Client: I have a 68-residue minibinder and its target, a universal stress protein family protein from Rhodococcus.

Target: MTAYSKRRRFHAGRRALEAIHIDGPVCQRPPCCHLVVGVDAHPGIHPALAFAIGFARQLNAELHVVHSIDLADYPIEPDSPRYEHEFAETLESERARTCATLASFGGPWSYELSPEDPVRLLTATANACDAVMIVIGTPRRGITSIIERISGESVLAHLIHHTHRPLLMIPDSAAFPGQPASPPASAP

Starting binder: SESKEEQLDRIFNALKGLIESGELKNFSKHLQFKVQFLFFGSEEDEEDRELAIKFKRKLQAVIEEYAS

Structure prediction before any mutation:
């Protein structure tokens, strides 16, 4: 069984963006269920992720983290030679921080970083693992920063309709103290 | 296999346990839930809506009790 990253190329206009999929280490205990969390660019530990980790521990769930890349979250100077390096460094930093947070979870997890449409990514991931719930953060620029880019109307209802799964929204103002504090946090 | 009510009970108990652990002390009282039942494509939407309303009410009550 693969325990490490898979990579695939993704083209967005004039540039190739790499989608990255990472499976966490194999855990000795099988999960009872699966949980999907959608995250976006965030300067620290994403509140929705911190919540989902605590929730997954309580459920004995495998946690699937989906990060849909929104170029609007990254300052871009068009045609700049520095753009590719700055963008790649920012994505790598976010990936490294997210994986470090997930390493402290103590349970099984996966992570996908992709420029693909967020509703499509969340739906496909939830269907693939038969998730019991989808957790997302509230958008920083309104209710639907991740979702609104797809349809422009009632995007949250669109996600609910297509996933057929419980949806939980975590406000960005919600702090989740001490999340990476306990290794291994799931051990009795 | 697990029924929808059993799954929702397990989800509720996990959220209640998380709330009671103190890990959510800083969370807003306005936490919103959007609930739609797993694998319920062939049953009536009204029953799903009623279960979702009950779940949301139960969880809101726990959140308010803990935050007070």
């Amino acid at each position: 069984m693969t325990a490490y990253s898979k990579r695939r190329r993704f083209h967005a206009g004039r540039r190739a963006l790499e989608a990255i999929h990472i499976d966490g280490p194999v855990c000795q205990r099988p999960p009872c269920c699966h949980l999907v969390v959608g995250v976006d660019a965030h300067p620290g530990i994403h509140p929705a992720l911190a919540f989902a980790i605590g929730f997954a521990r309580q459920l004995n769930a495998e946690l699937h983290v989906v990060h849909s890349i929104d170029l609007a979250d990254y300052p871009i100077e068009p045609d700049s030679p520095r753009y590719e390096h700055e963008f790649a460094e920012t994505l790598e930093s976010e990936r490294a921080r997210t994986c470090a947070t997930l390493a402290s979870f103590g349970g099984p997890w996966s992570y996908e970083l992709s420029p693909e449409d967020p509703v499509r990514l969340l739906t496909a991931t939830a269907n693939a693992c038969d998730a019991v719930m989808i957790v997302i953060g509230t958008p920083r620029r309104g209710i639907t920063s991740i979702i609104e880019r797809i349809s422009g109307e009632s995007v949250l209802a669109h996600l609910i309709h297509h996933t057929h799964r419980p949806l939980l929204m975590i406000p960005d103002s919600a702090a989740f103290p001490g999340q990476p504090a306990s290794p291994p946090a799931s051990a009795p | 296999s697990e029924s929808k009510e059993e799954q929702l009970d397990r989800i509720f108990n996990a959220l209640k346990g998380l709330i009671e652990s103190g890990e959510l002390k800083n969370f807003s009282k306005h936490l919103q839930f959007k609930v739609q039942f797993l694998f319920f494509g062939s049953e009536e939407d009204e029953e799903d809506r009623e279960l979702a309303i009950k779940f949301k009410r139960k969880l809101q009550a726990v959140i308010e009790e803990y935050a007070s």

How does the binder sit?

Consultant: The structures and binding effects discussed here all come from computation, not measurement. The binder's first helix lays Ile11, Ala14, Leu15 and Leu18 against a largely hydrophobic surface around target Phe51 and Phe55. Binder Leu24 and Phe27 reach target loop residue Phe176. Each round is compared with the parent sequence, the best design so far.

Client: The first round makes Q7K and R10L in helix 1, where Gln7 grazes target Val132 and Arg10 grazes Cys33 and Leu59. Should I prioritize the pair?

Consultant: Yes, predicted binding rises, and both substitutions enter the parent sequence. The pose shifts, and Lys7 meets target Val132 and forms a salt bridge with Asp130, despite nearby Arg165. Leu10 only brushes Leu59. The charge pairing may help, but neither substitution is tested alone.

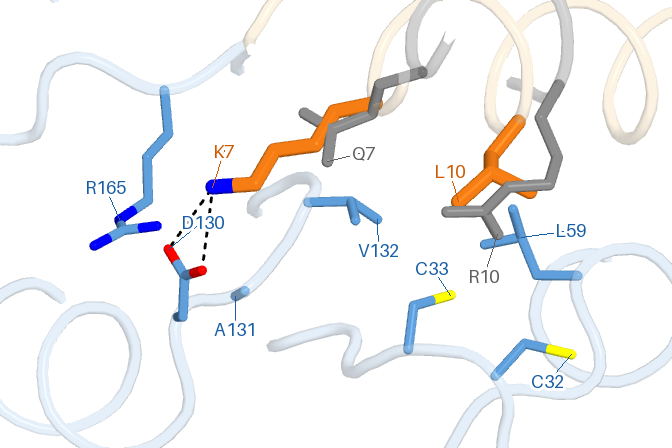
Q7K and R10L near target Leu59, Asp130, Val132 and Arg165, with old side chains gray, new ones orange and target residues blue. Dashes in these pictures mark polar contacts in a single prediction; the text counts only contacts that most of the models share.

Client: Binder Gly17 skims target Gln58, while Leu18 rests on Phe51, Gly54, Phe55 and Gln58. Does G17T with L18I raise, lower or preserve binding?

Consultant: It lowers predicted binding, so both are dropped. Thr17 contacts target Gln58, but Ile18 loses Phe51 and Gly54. Branching near the backbone may shorten its reach.

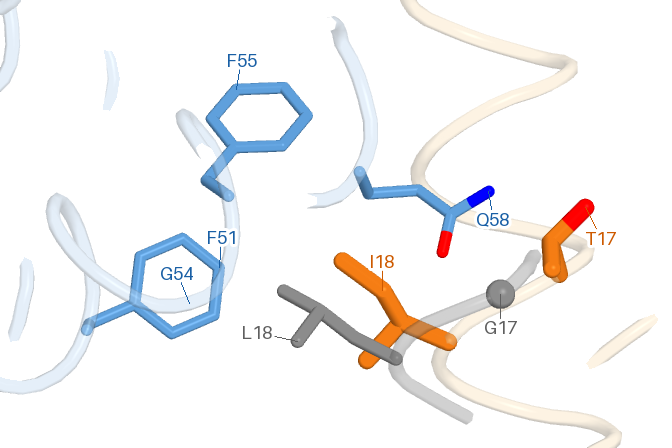
G17T and L18I beside target Phe51, Gly54, Phe55 and Gln58.

Client: Binder Ala14 faces target Phe55, Gln58 and Leu59, and loop residue Phe40 lies against target Pro166. Is A14L with F40E an improvement or a regression?

Consultant: A large predicted regression, and it is discarded. The complex cannot be placed reliably, so there are no new contacts to interpret. Crowding at position 14 or replacing a hydrophobic ring with a charge at 40 could be responsible.

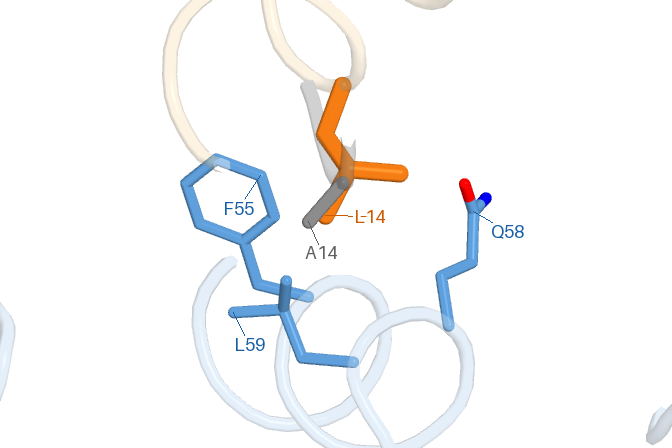
A14L with target Phe55, Gln58 and Leu59.

Client: Next come L18M, at that contact with target Phe51 and Phe55, and K34F in helix 3, where lysine touches target Pro171. Is the binder likely to be stickier?

Consultant: Yes, it is predicted to be stickier, and both carry forward. Met18 keeps all of leucine's partners, while Phe34 reaches target Phe51, Leu168, Ile170 and Pro171. Covering that hydrophobic patch plausibly helps, though the credit cannot be divided.

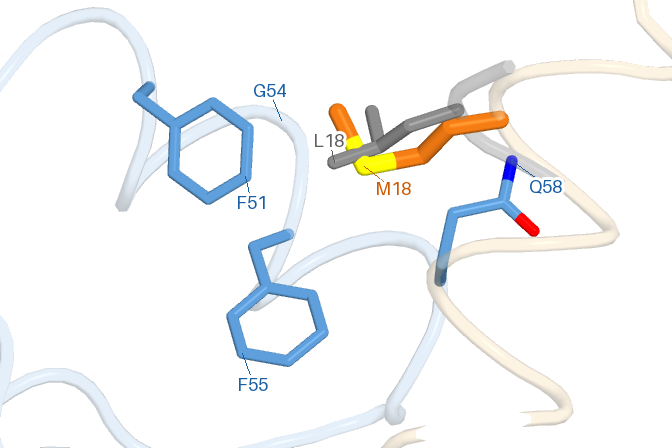
L18M among target Phe51, Gly54, Phe55 and Gln58.

Client: Binder Lys29 sits in a loop with no lasting target contact. Should I prioritize K29P?

Consultant: Yes, computed binding rises, and it joins the parent sequence. Pro29 makes no lasting contact either, while binder Phe27 trades target Ala174 for Ala50. The contacts do not explain the gain, though proline may stiffen the loop.

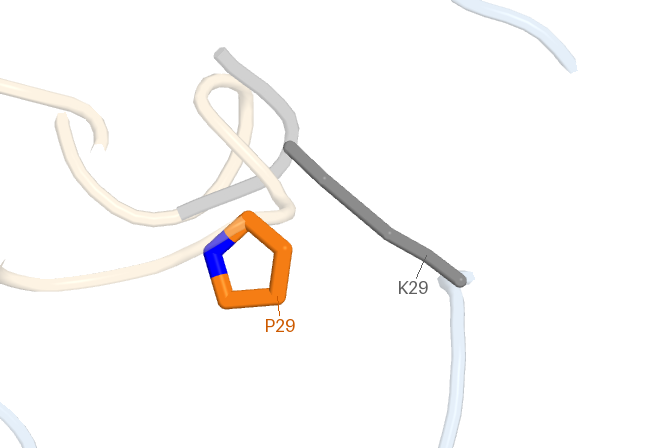
K29P, with the old binder overlaid on the new pose and no target residue close enough to draw.

Client: Its neighbor Ser28 touches target Phe176. What does S28F do to binding?

Consultant: It raises predicted binding and is kept. Phe28 settles against target Phe51, Leu168, Ile170 and Pro171, the patch binder Phe34 reached earlier. A few contacts disappear elsewhere, but the ring probably buries far more hydrophobic surface than serine can.

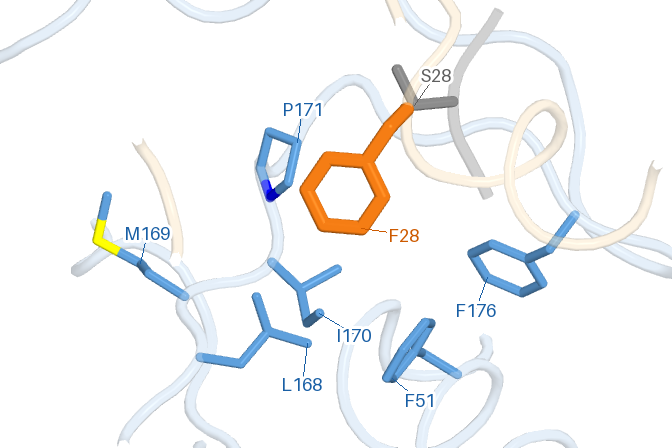
S28F near target Phe51, Leu168, Ile170, Pro171 and Phe176.

Client: Binder Asn26 makes a backbone hydrogen bond with target Ala175. Binder Phe39 makes one with target Leu167 and leans on Leu156 and Ile160. Does N26Q with F39K improve on the parent sequence?

Consultant: It is predicted to perform on par, so neither is adopted. Gln26 loses the bond and only skims target Ala174 and Ala175. Lys39 retains phenylalanine's contacts, perhaps because its long carbon chain can stand in for the ring.

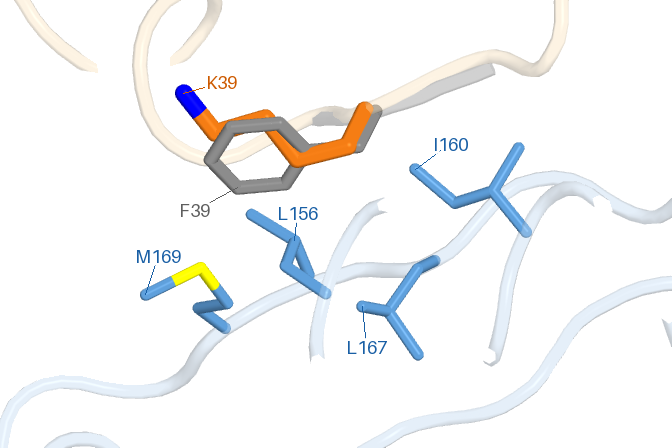
F39K beside target Leu156, Ile160, Leu167 and Met169.

Client: A14L returns, facing target Phe55, Gln58 and Leu59, now with F37W. Binder Phe37 touches target Met169 and Pro171 and bonds to the Met169 backbone. Is this stickier?

Consultant: No, binding is likely unchanged, and the parent sequence stays. Leu14 keeps alanine's partners. Trp37 preserves its contacts and adds target Thr138 and Pro183, while binder Met18 and Phe28 each lose a partner. Leucine's tolerance here casts suspicion on F40E in the earlier round, although the parent sequence differs.

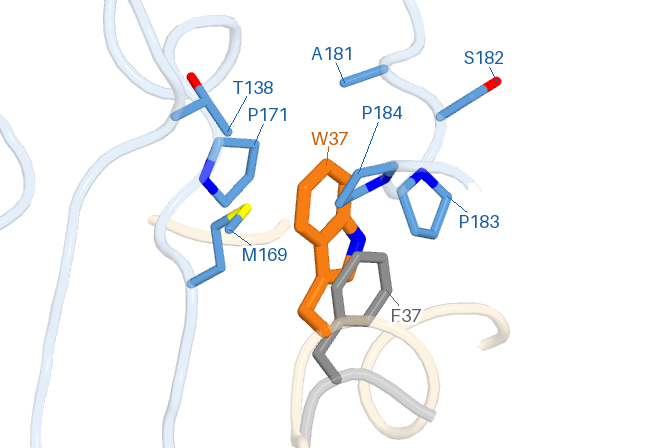
F37W near target Thr138, Met169, Pro171 and Pro183.

Client: Glu23, in binder helix 2, only brushes target Gly54 and Gln58. Should I prioritize E23F?

Consultant: There is no particular reason to, since predicted binding is unchanged, and it is left out. Phe23 reaches target Phe51 and Gly54, but other binder residues already cover Phe51, so another ring may add little.

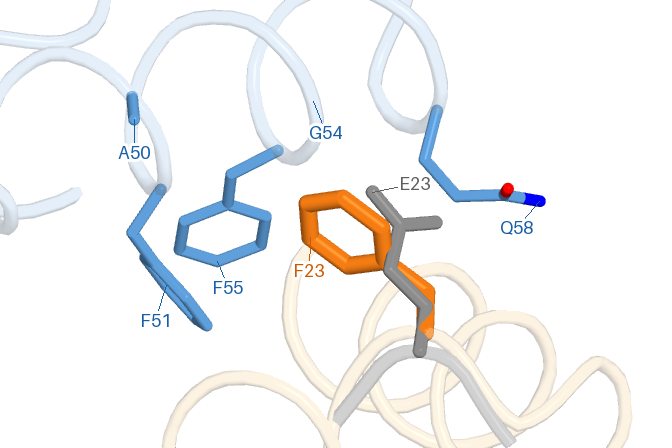
E23F beside target Phe51, Gly54 and Gln58.

Client: Binder Ile11 rests against target Val132 and Met133. Does I11V raise, lower or preserve binding?

Consultant: It preserves modelled binding and is not adopted. Val11 keeps both partners, suggesting that a slightly smaller hydrophobic side chain suffices.

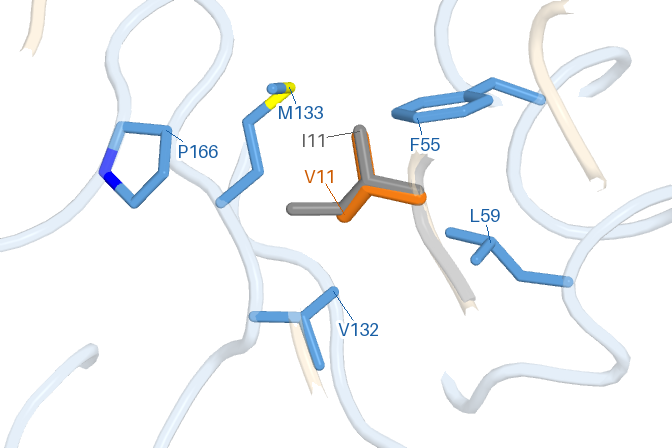
I11V near target Val132, Met133 and Pro166.

Client: Now A14Y, again opposite target Phe55, Gln58 and Leu59, comes with F27L. Binder Phe27 spans target Ala50, Phe51, Ala174 and Phe176. Improvement or regression?

Consultant: A large predicted regression, so both are rejected. Tyr14 loses target Phe55, and Leu27 touches only Phe51 and Gly54, abandoning the loop. Tyrosine may be too bulky, leucine too small, or both.

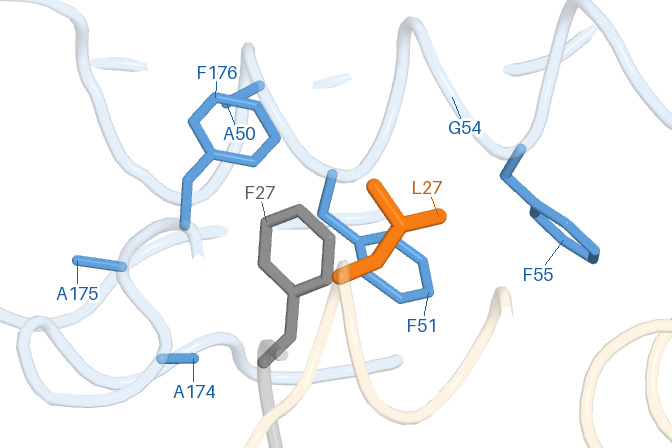
F27L with target Ala50, Phe51, Gly54, Ala174 and Phe176.

Client: Binder Met18 now contacts target Phe51, Phe55 and Gln58. Is M18S likely to make the binder stickier?

Consultant: No, likely less sticky, so methionine stays. Ser18 retains only target Gln58, and binder Phe28 also loses Phe51. Together with the isoleucine variant, this suggests position 18 needs hydrophobic reach to both target rings.

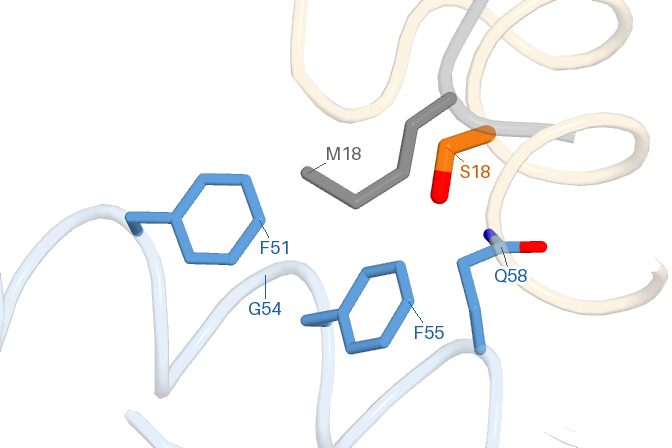
M18S beside target Phe51, Phe55 and Gln58.

Client: Binder Gly41, in a loop, lightly touches target Ile160, Thr163 and Arg165. Should I prioritize G41A?

Consultant: Not particularly; computed binding holds level, and glycine remains. Ala41 meets target His164, but one added methyl group probably buries too little to matter.

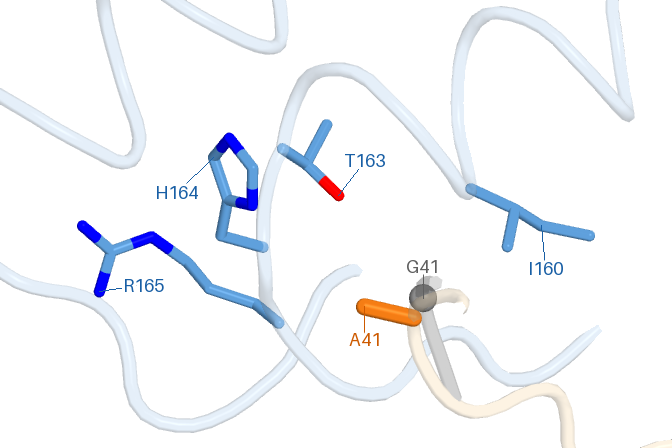
G41A near target Ile160, Thr163, His164 and Arg165.

Client: What does F27N alone do to binding, given that ring's contacts with target Ala50, Phe51, Ala174 and Phe176?

Consultant: It lowers predicted binding sharply and is discarded. Asn27 makes a backbone hydrogen bond with target Ala175 but loses all the ring's packing. This single substitution points to Phe27 as an anchor between the target's helix and loop.

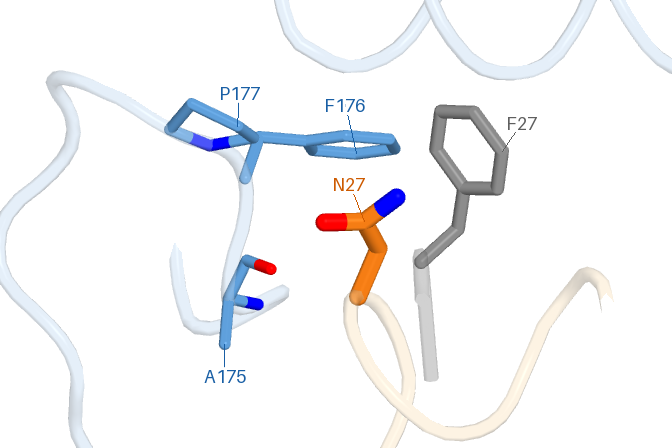
F27N near target Ala175, Phe176 and Pro177, with the old binder overlaid on the new pose.

Client: F27K changes that same ring, together with L15F, where binder leucine touches target Phe55. How does this compare with the parent sequence?

Consultant: It is a predicted regression, and neither carries forward. Phe15 adds target Phe51 and Leu168, but Lys27 merely grazes Phe176. Losing the anchor probably outweighs any benefit at position 15.

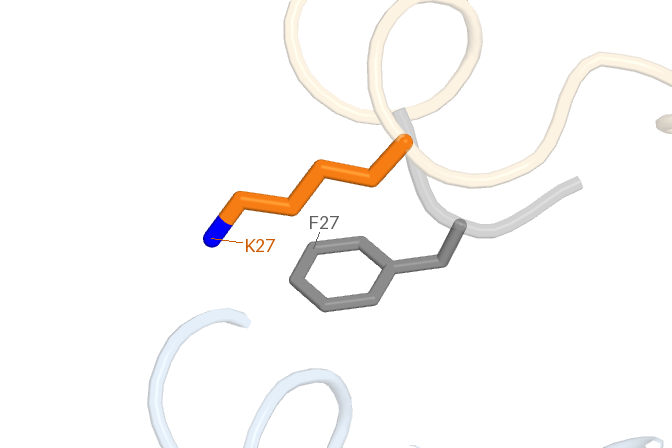
F27K, with the old binder overlaid on the new pose and no target residue close enough to draw.

Client: Consider E23H with L38Y. Binder Glu23 skims target Gly54 and Gln58, and loop residue Leu38 skims Met133, Pro166, Leu167 and Leu168. Is that stickier?

Consultant: No, it is predicted to be much less sticky, and both are dropped. The pose shifts, with His23 brushing target Phe176 and Pro177. Tyr38 takes up target Leu156, Ile160, Met169 and a backbone bond to Leu167, much like binder Phe39 in the parent sequence. Binder Phe27 loses Ala50 and Phe28 loses Phe51, so the rearrangement may weaken both rings' grip.

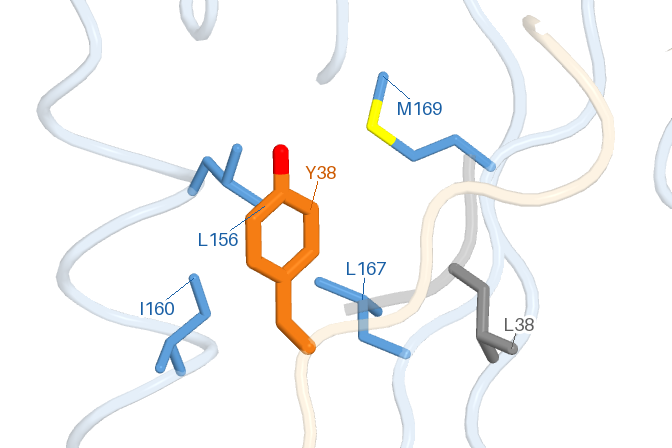
L38Y near target Leu156, Ile160, Leu167 and Met169, with the old binder overlaid on the new pose.

Client: Leu8, in binder helix 1, makes glancing contact with target Pro166. Should I prioritize L8I?

Consultant: There is no reason to; predicted binding is unchanged, and leucine stays. Ile8 touches target Pro166 just as lightly, consistent with a peripheral position.

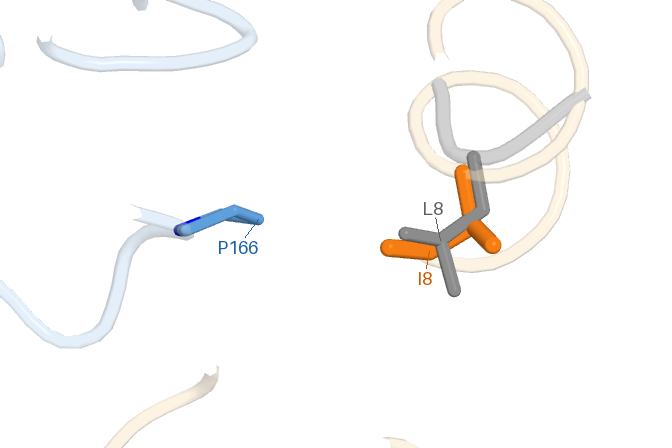
L8I beside target Pro166.

Client: Which design is best overall?

Consultant: The one carrying Q7K, R10L, L18M, S28F, K29P and K34F. Its predicted binding is far better than the starting design's, and its interface is modelled with confidence.

Final binder: SESKEEKLDLIFNALKGMIESGELKNFFPHLQFFVQFLFFGSEEDEEDRELAIKFKRKLQAVIEEYAS

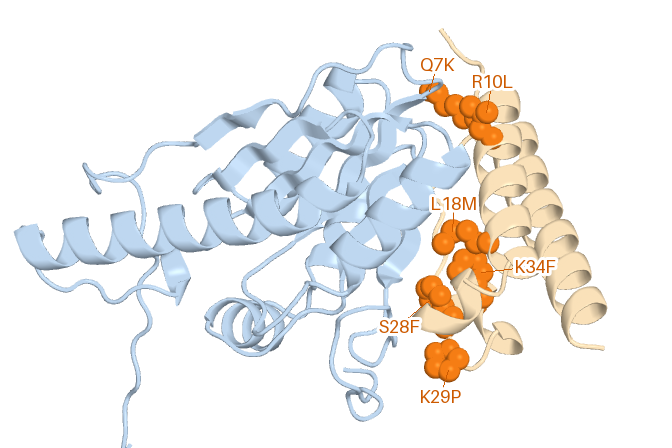
The final complex, with the target pale blue, the binder pale orange and side chains that differ from the start as orange spheres.

Client: What does this target want from a binder?

Consultant: The predictions favor hydrophobic coverage of target Phe51, Phe55 and the patch formed by Leu168, Ile170 and Pro171. On the binder, that means phenylalanine at 27 and 28, with methionine or leucine at 18. Phe34 supports the patch, and proline is favored at 29. Lys7 offers a charge partner for target Asp130, while position 11 accepts isoleucine or valine. Binder positions 37 and 39 form backbone bonds with the target strand at Met169 and Leu167, and appear to tolerate some side-chain variety.

The predictions disfavor losing the ring at 27 or putting serine at 18. They also caution against G17T with L18I, A14Y, F40E and E23H with L38Y, though these appear only in pairs. Added contacts at the margins bring no predicted gain by themselves.